# Fitting a minibinder to the KH-like domain of Der

The surface this binder covers is mostly helical, with aromatic side chains set among polar and charged ones. It belongs to the KH-like domain of the GTPase Der from Rickettsia bellii. All structures here are computed, and each verdict on binding is a prediction from a modeled interface, not a measurement.

Target sequence: KKITTSKLNEWLNFTTEAHPLPLQKGGKRVRVKYMTQTKTRPPTFKLFSNNPEKITDSYTRYLVNNMREAFDMPGVPIRFNYIKTK

Starting binder, 76 residues: MTEEEIKKYAKELFEELKKENDGEKLIKILSDPLSRFVAMKKFYEKNIGGLSFDEQHYFHKKMSKFLKELLKKYQQ

Computed backbone of the complex, before any changes:
């Protein structure tokens, strides 16, 4: 299944706003800034974050579970690859 | 949260959307997976909150099922 970048980022913004990632030292929040889909079999995504090291496995499960519901992908294996941004 | 409670919440959200939208808009919202999910999550945050991630997943899965059932009956 191919999901448009527009729909992905609408979902991403809504979902991360509902459960924000924690503040880092220095007062900046850990964020997933945007994402793109790079493959369809299995659905594979790049997620661009200022501090991917602080994104817990629990939070990743939250994102994957919510993606499956939002895009009707029950039981679909989903791969996330985090990319650090400046 | 029990399945019966979730069914009640699905009816509440469905009725709320019916009040706020005409029939075509209601059908569009609940037929599209993303707009349905957004409506469910806003409802959850407004009226429920506090569930674990796993419990939220169960809630959204069952809510989605019941909303689709309600929509099917509405379109008959």
């Amino acid at each position: 299944k191919k999901i448009t970048t527009s729909k992905l980022n609408e979902w991403l913004n809504f979902t991360t706003e509902a459960h924000p990632l924690p503040l880092q030292k220095g007062g900046k929040r850990v964020r997933v800034k945007y994402m793109t889909q790079t493959k369809t079999r299995p659905p594979t995504f790049k997620l661009f974050s200022n501090n991917p090291e602080k994104i817990t496995d629990s939070y990743t499960r939250y994102l994957v579970n919510n993606m499956r519901e939002a895009f009707d992908m029950p039981g679909v294996p989903i791969r996330f690859n985090y990319i650090k941004t400046k | 949260m029990t399945e019966e409670e979730i069914k009640k919440y699905a009816k509440e959200l469905f009725e709320e959307l019916k009040k706020e939208n005409d029939g075509e808009k209601l059908i569009k919202i609940l037929s599209d997976p993303l707009s349905r999910f957004v409506a469910m999550k806003k409802f959850y945050e407004k009226n429920i909150g506090g569930l674990s991630f796993d419990e939220q997943h169960y809630f959204h899965k069952k809510m989605s099922k019941f909303l689709k059932e309600l929509l099917k009956k509405y379109q008959q």

Each variant is made from, and compared with, the best design so far, called the reference. The first reference is the starting binder, which the model cannot place reliably on the target.

## The middle of binder helix 3

Q: What happens with tyrosine in place of Phe37 and phenylalanine in place of Lys41?

A: The variant is far more likely to bind, by the model, and becomes the reference. Tyr37 lies against target Trp11, Phe14, Asn66, Glu69 and Ala70 and hydrogen-bonds to Thr15 and Asn66, while Phe41 covers target Phe14 and Ala18. A hydroxyl for the polar partners and a ring for the nonpolar patch both seem apt, though their contributions cannot be separated.

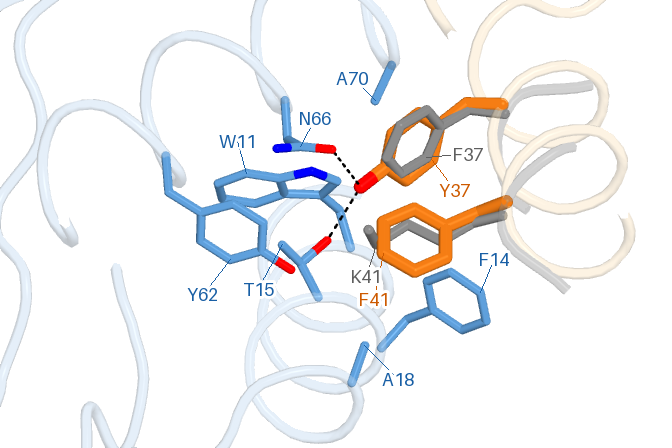
Tyrosine in place of Phe37 and phenylalanine in place of Lys41 (old gray, new orange), with target Trp11, Phe14, Thr15, Ala18 and Asn66 (blue). In every panel, a dashed line is a polar contact in that particular model; the text goes by what most predictions agree on, which may be fewer bonds.

## Contacts along binder helices 3 and 4

Q: How does arginine fare in place of His57, on helix 4?

A: Binding is much less likely, by the model. His57 rests against target Asn65, whereas the arginine variant has no dependable placement. The longer, charged side chain may not fit there.

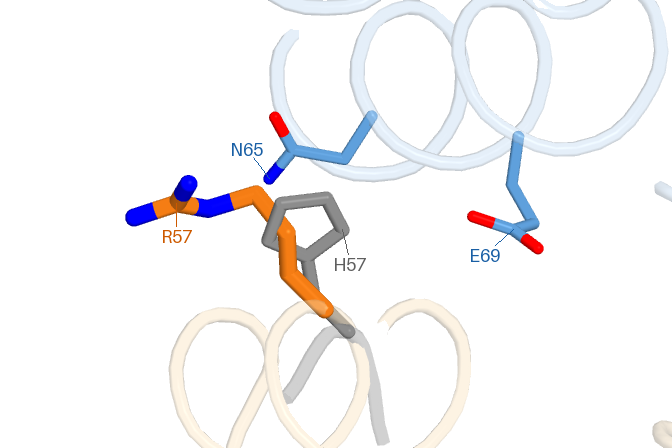
Arginine in place of His57, with target Asn65 and Glu69.

Q: What about glutamine in place of Phe53 and arginine in place of His60, on the same helix?

A: The model finds this variant far less likely to bind. Phe53 meets target His19, Tyr59 and Tyr62, and glutamine loses Tyr59. His60 only grazes target Asn66 and Glu69, while arginine hydrogen-bonds to the first and forms a salt bridge with the second. Elsewhere, binder Gln56 and Lys68 lose their bonds to target His19 and Asp72. The new polar contacts apparently cannot repay these losses.

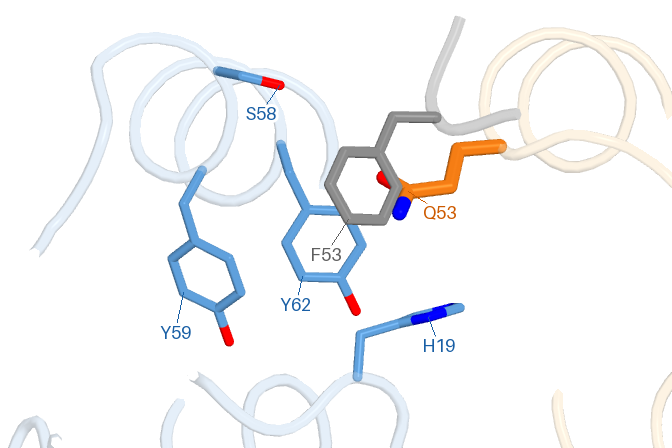
Glutamine in place of Phe53, with target His19, Ser58, Tyr59 and Tyr62.

Q: On helix 3, what follows from isoleucine in place of Pro33 and tryptophan in place of Val38?

A: Predicted binding becomes much less likely. Pro33 sits against target Phe71 and Asp72, and Val38 against target Phe14, but the variant cannot be placed with confidence. Tryptophan's bulk or the loss of proline's rigidity could be responsible.

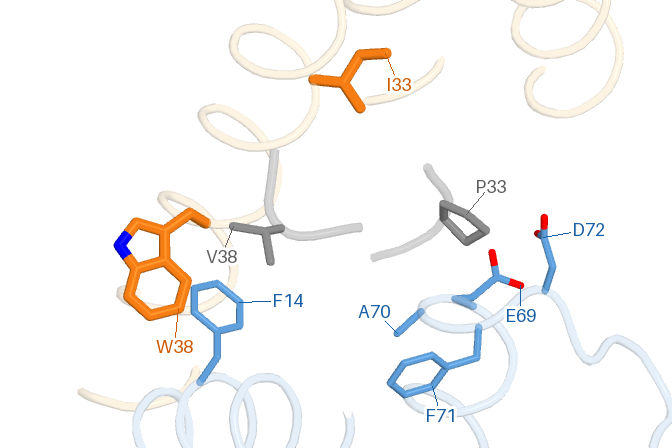
Isoleucine in place of Pro33 and tryptophan in place of Val38, laid onto the reference pose, with target Phe14, Phe71 and Asp72.

Q: And lysine in place of Val38?

A: This variant is more likely to bind, by the model, and the edit is kept. Lysine preserves the contact with target Phe14 and adds a salt bridge to target Glu10. Its shape plausibly suits both neighbors, offering a hydrocarbon stem to the ring and a positive tip to the acid.

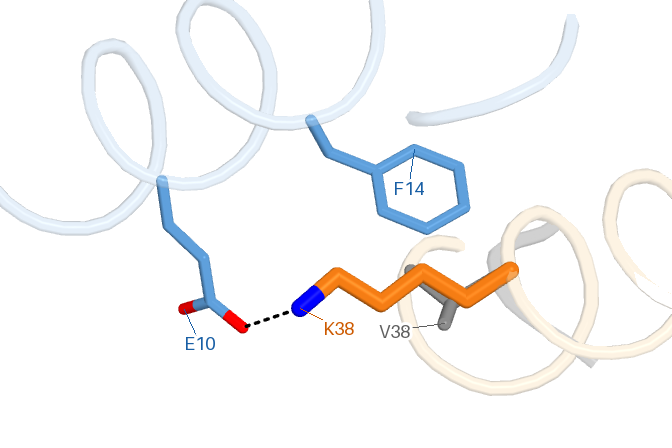
Lysine in place of Val38, with target Glu10 and Phe14.

## Around target Ala18 and His19

Q: What does methionine do in place of Glu45, farther along helix 3?

A: It makes binding far more likely, by the model, and joins the reference. Glu45 brushes target Ala18; methionine also reaches target His19, just as lightly, and binder Met40 gains contact with target Glu69. These modest changes hardly explain so large a gain, though removing a charge beside a nonpolar patch may help.

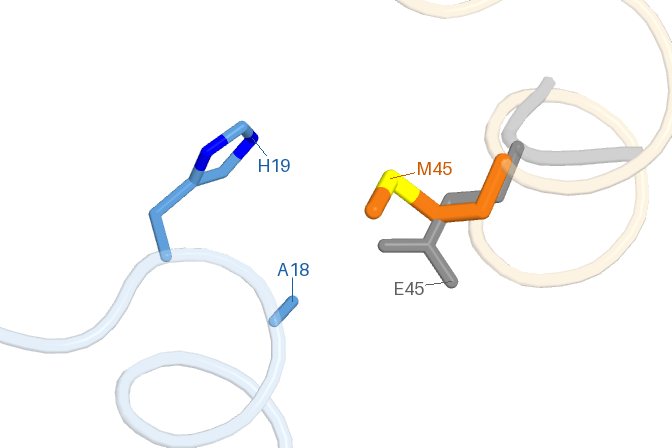
Methionine in place of Glu45, with target Ala18 and His19.

Q: How does helix 4 take proline in place of Phe53 and phenylalanine in place of His60?

A: By the model, the design is far less likely to bind. Phe60 leans on target Glu69, but position 53 gives up target His19, Tyr59 and Tyr62. Lost aromatic packing is a likely cause, and proline may also disturb the helix, but neither edit is tested alone.

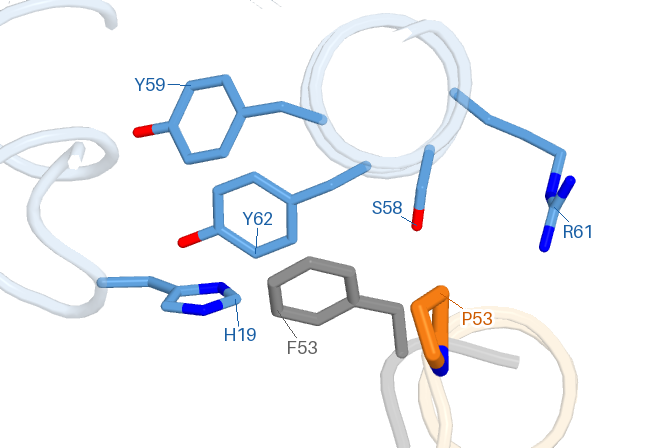
Proline in place of Phe53, with target His19, Tyr59 and Tyr62.

## The patch around target Trp11 and Phe71

Q: What comes of alanine in place of Leu34, on helix 3?

A: The modeled chance of binding drops sharply. Leu34 nestles among target Lys7, Glu10, Trp11 and Phe71, with a hydrogen bond between its backbone and that of target Ala70. With alanine the binder adopts a different pose, in which position 34 merely skims target Ala18 and Tyr62. This suggests that leucine anchors the original arrangement.

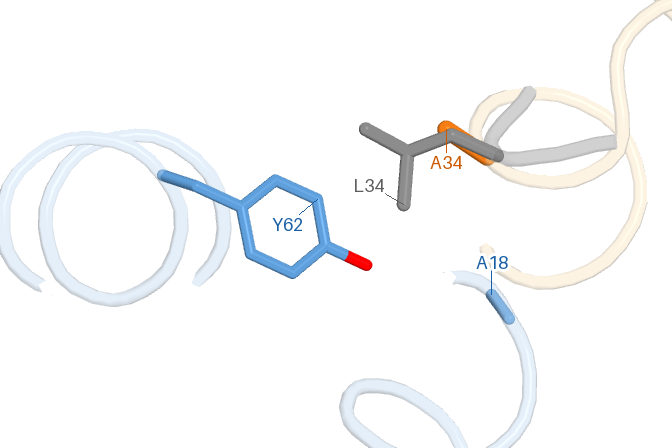
Alanine in place of Leu34, with the old binder laid onto the new pose, alongside target Ala18 and Tyr62.

Q: What if alanine in place of Leu34 comes with leucine in place of Phe41?

A: This variant too is much less likely to bind, by the model. No reliable pose remains, whereas the reference has Leu34 in its patch and Phe41 against target Phe14, Ala18 and His19. Since alanine alone is already costly, all that can be said of Leu41 is that it offers no rescue.

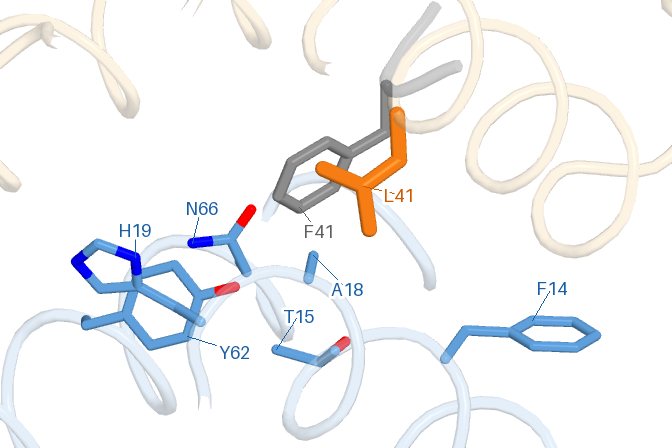
Leucine in place of Phe41, with target Phe14, Ala18 and His19.

Q: What is the effect of phenylalanine in place of Leu34?

A: Binding is predicted to be far less likely. The ring keeps leucine's partners and backbone bond, but nearby binder residues lose theirs: Pro33 leaves target Phe71, Arg36 loses its salt bridge to target Asp72, and Tyr37 leaves target Phe14. Despite gains at binder Met45, Leu51 and Phe53, the extra bulk seems to unseat this part of helix 3.

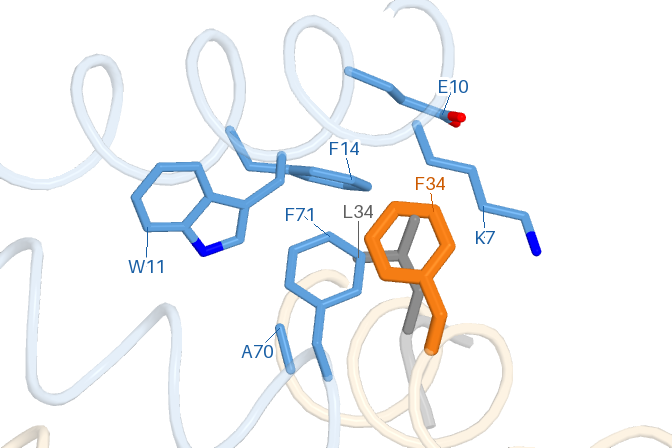
Phenylalanine in place of Leu34, with target Lys7, Glu10, Trp11 and Phe71.

## The aromatic center and its borders

Q: How do glutamate in place of Met45 and leucine in place of Asp54 fare together?

A: They leave the design much less likely to bind, by the model. Position 45 loses its light touch on target Ala18 and His19, binder Met40 parts from target Glu69, and the salt bridge from Asp54 on helix 4 to target Arg61 disappears. Undoing the earlier methionine edit could explain the drop, so the bridge's value is uncertain.

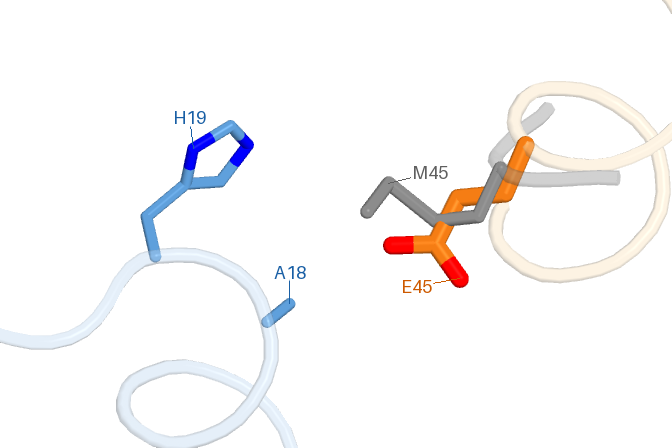
Glutamate in place of Met45, with target Ala18 and His19.

Q: What happens with phenylalanine in place of Tyr37 and asparagine in place of Phe41?

A: The model rates binding far less likely. Lacking the hydroxyl, Phe37 keeps most of its packing but loses the hydrogen bonds to target Thr15 and Asn66. Asn41 trades a ring's contact with target Phe14, Ala18 and His19 for a hydrogen bond to the Phe14 backbone. Either loss could matter, as could the broken salt bridge between binder Arg36 and target Asp72.

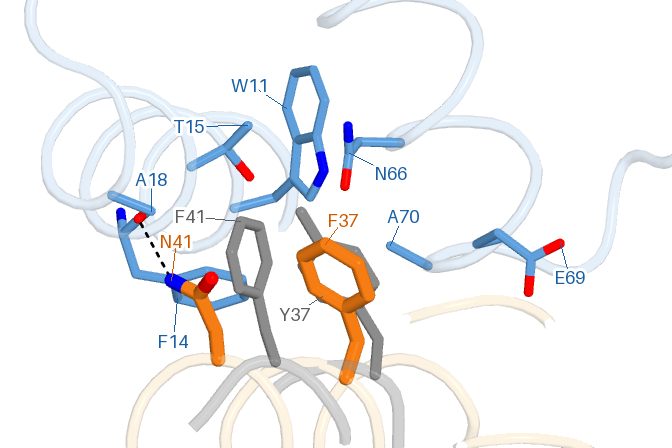
Phenylalanine in place of Tyr37 and asparagine in place of Phe41, with target Phe14, Thr15, Ala18 and Asn66.

Q: What about leucine in place of Phe53 and histidine in place of Gln56?

A: This pair is much less likely to bind, by the model. Local contacts do not explain it: Leu53 still meets target His19, Tyr59 and Tyr62, and His56 keeps the hydrogen bond to target His19. Farther off, binder Leu34 loses target Glu10 and Trp11, and Arg36 loses its salt bridge, hinting that helix 4 edits can shift helix 3.

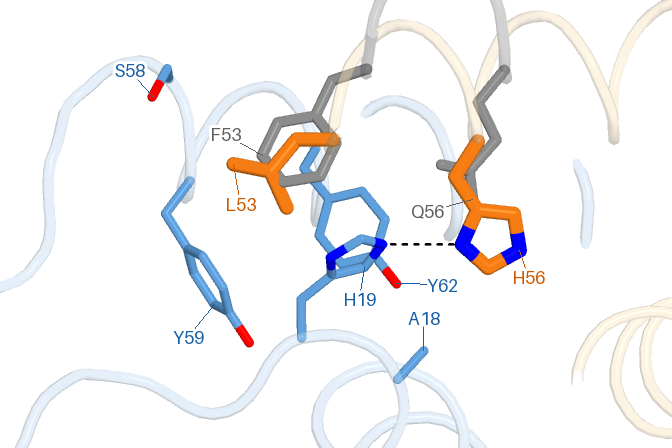
Leucine in place of Phe53 and histidine in place of Gln56, with target His19, Tyr59 and Tyr62.

## The polar surface facing binder helix 4

Q: What results from methionine in place of Gln56 and lysine in place of Ser64?

A: The predicted likelihood of binding falls steeply. Met56 touches target His19 without glutamine's hydrogen bond. Lys64 replaces serine's hydrogen bond to target Glu69 with salt bridges to Glu69 and Asp72, while binder Met40 loses Glu69. Added charge pairs apparently do not offset what is given up.

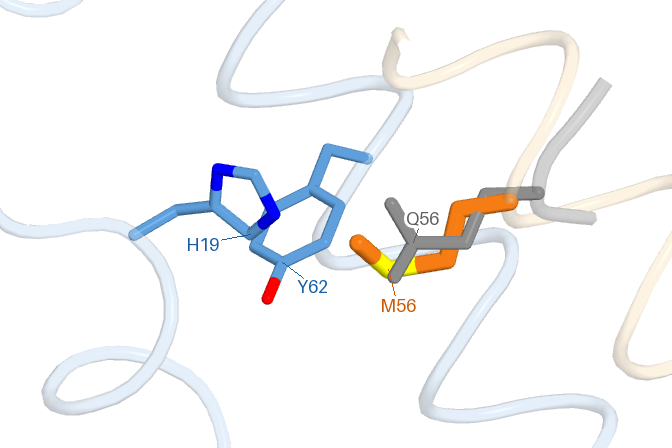
Methionine in place of Gln56, with target His19 and Tyr62.

Q: And glutamine in place of Tyr44, on helix 3, with methionine in place of His60?

A: Binding is more likely, by the model, and both edits enter the reference. Position 44 has no lasting target contact before or after, and Met60, like histidine, only grazes target Asn66 and Glu69. The benefit may be indirect: binder Tyr37 gains a hydrogen bond to target Trp11, Phe53 reaches target Ser58, and Gln56 moves its hydrogen bond from target His19 to Asn66.

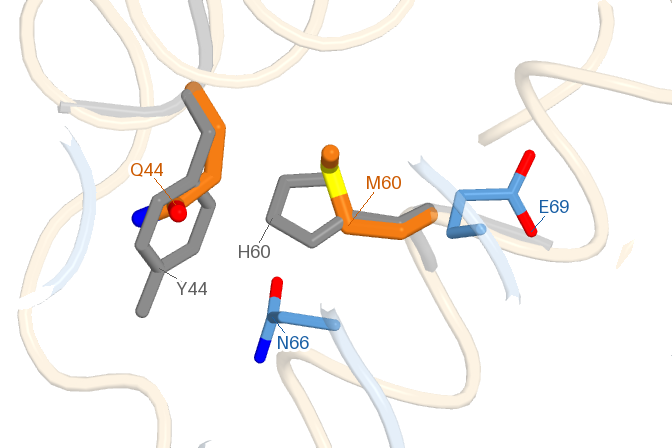
Methionine in place of His60 and glutamine in place of Tyr44, with target Asn66 and Glu69.

Q: How does threonine do in place of Gln56?

A: It makes the design far less likely to bind, by the model. The hydrogen bond to target Asn66 vanishes, and no stable contact replaces it. Threonine is polar too, but probably too short to span the gap.

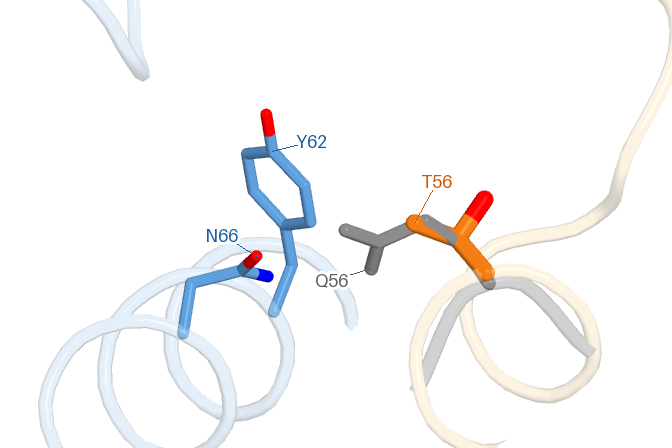
Threonine in place of Gln56, with target Tyr62 and Asn66.

Q: What follows from glutamate in place of Met60?

A: By the model, binding becomes much less likely. Methionine has only glancing contact with target Asn66 and Glu69, yet with glutamate the whole pose becomes uncertain. Repulsion from target Glu69 is a reasonable inference.

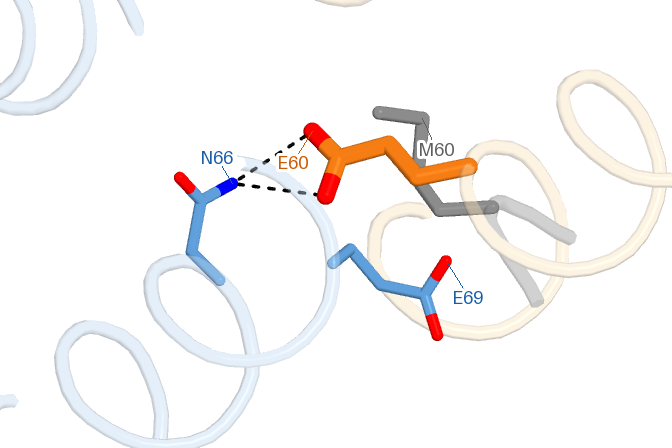
Glutamate in place of Met60, with target Asn66 and Glu69.

Q: What does glutamate do in place of Asp54?

A: The variant is about as likely to bind, by the model, and the reference stays. In this reference Asp54 only brushes target Arg61, and glutamate holds no consistent contact, so little seems to be at stake.

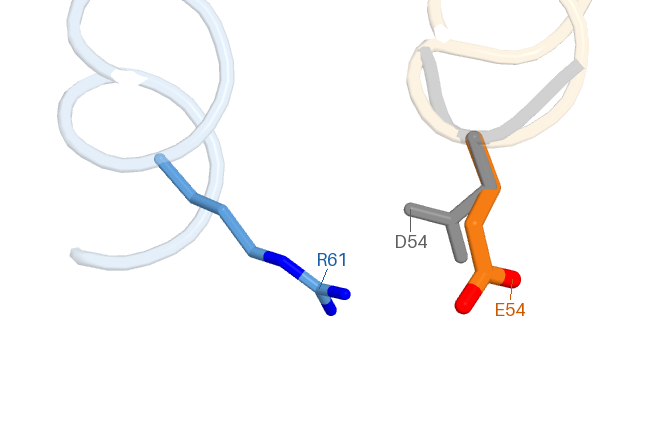
Glutamate in place of Asp54, with target Arg61.

## The whole interface

The best design carries Tyr37, Lys38, Phe41, Gln44, Met45 and Met60. By the model, it is far more likely to bind than the starting binder, and its interface is predicted with confidence.

Final sequence: MTEEEIKKYAKELFEELKKENDGEKLIKILSDPLSRYKAMFKFQMKNIGGLSFDEQHYFMKKMSKFLKELLKKYQQ

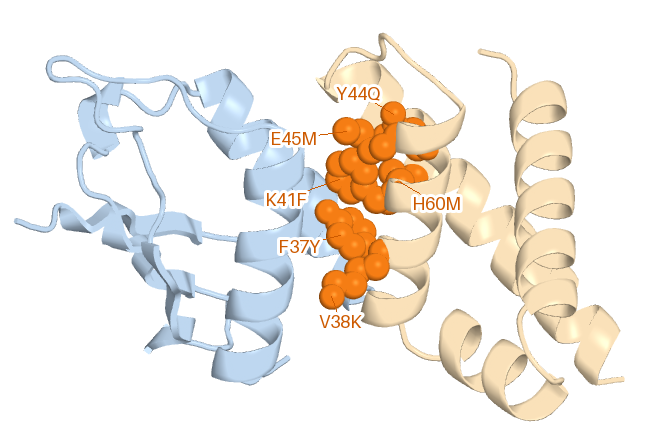
The final complex, with the target pale blue, the binder pale orange and side chains that differ from the start as orange spheres.

On binder helix 3, the predictions favor a medium-sized nonpolar leucine at 34, against target Trp11 and Phe71, and a lysine at 38 that spans target Phe14 and Glu10. They also favor tyrosine at 37, which both packs and hydrogen-bonds, together with phenylalanine at 41 over target Phe14 and Ala18. Methionine is preferred to glutamate at 45.

On helix 4, they favor a glutamine at 56 long enough to reach target Asn66, and histidine at 57 beside target Asn65. Phenylalanine at 53, among target His19, Tyr59 and Tyr62, also looks valuable, although it is only ever changed in paired edits. At the acidic edge, the modeled complex has binder Arg36 and Lys68 pairing with target Asp72, and Ser64 hydrogen-bonding to target Glu69.

The predictions argue against shrinking or enlarging Leu34, shortening Gln56, and placing arginine at 57 or an acid at 60. They also caution against gaining salt bridges at the expense of existing packing and hydrogen bonds.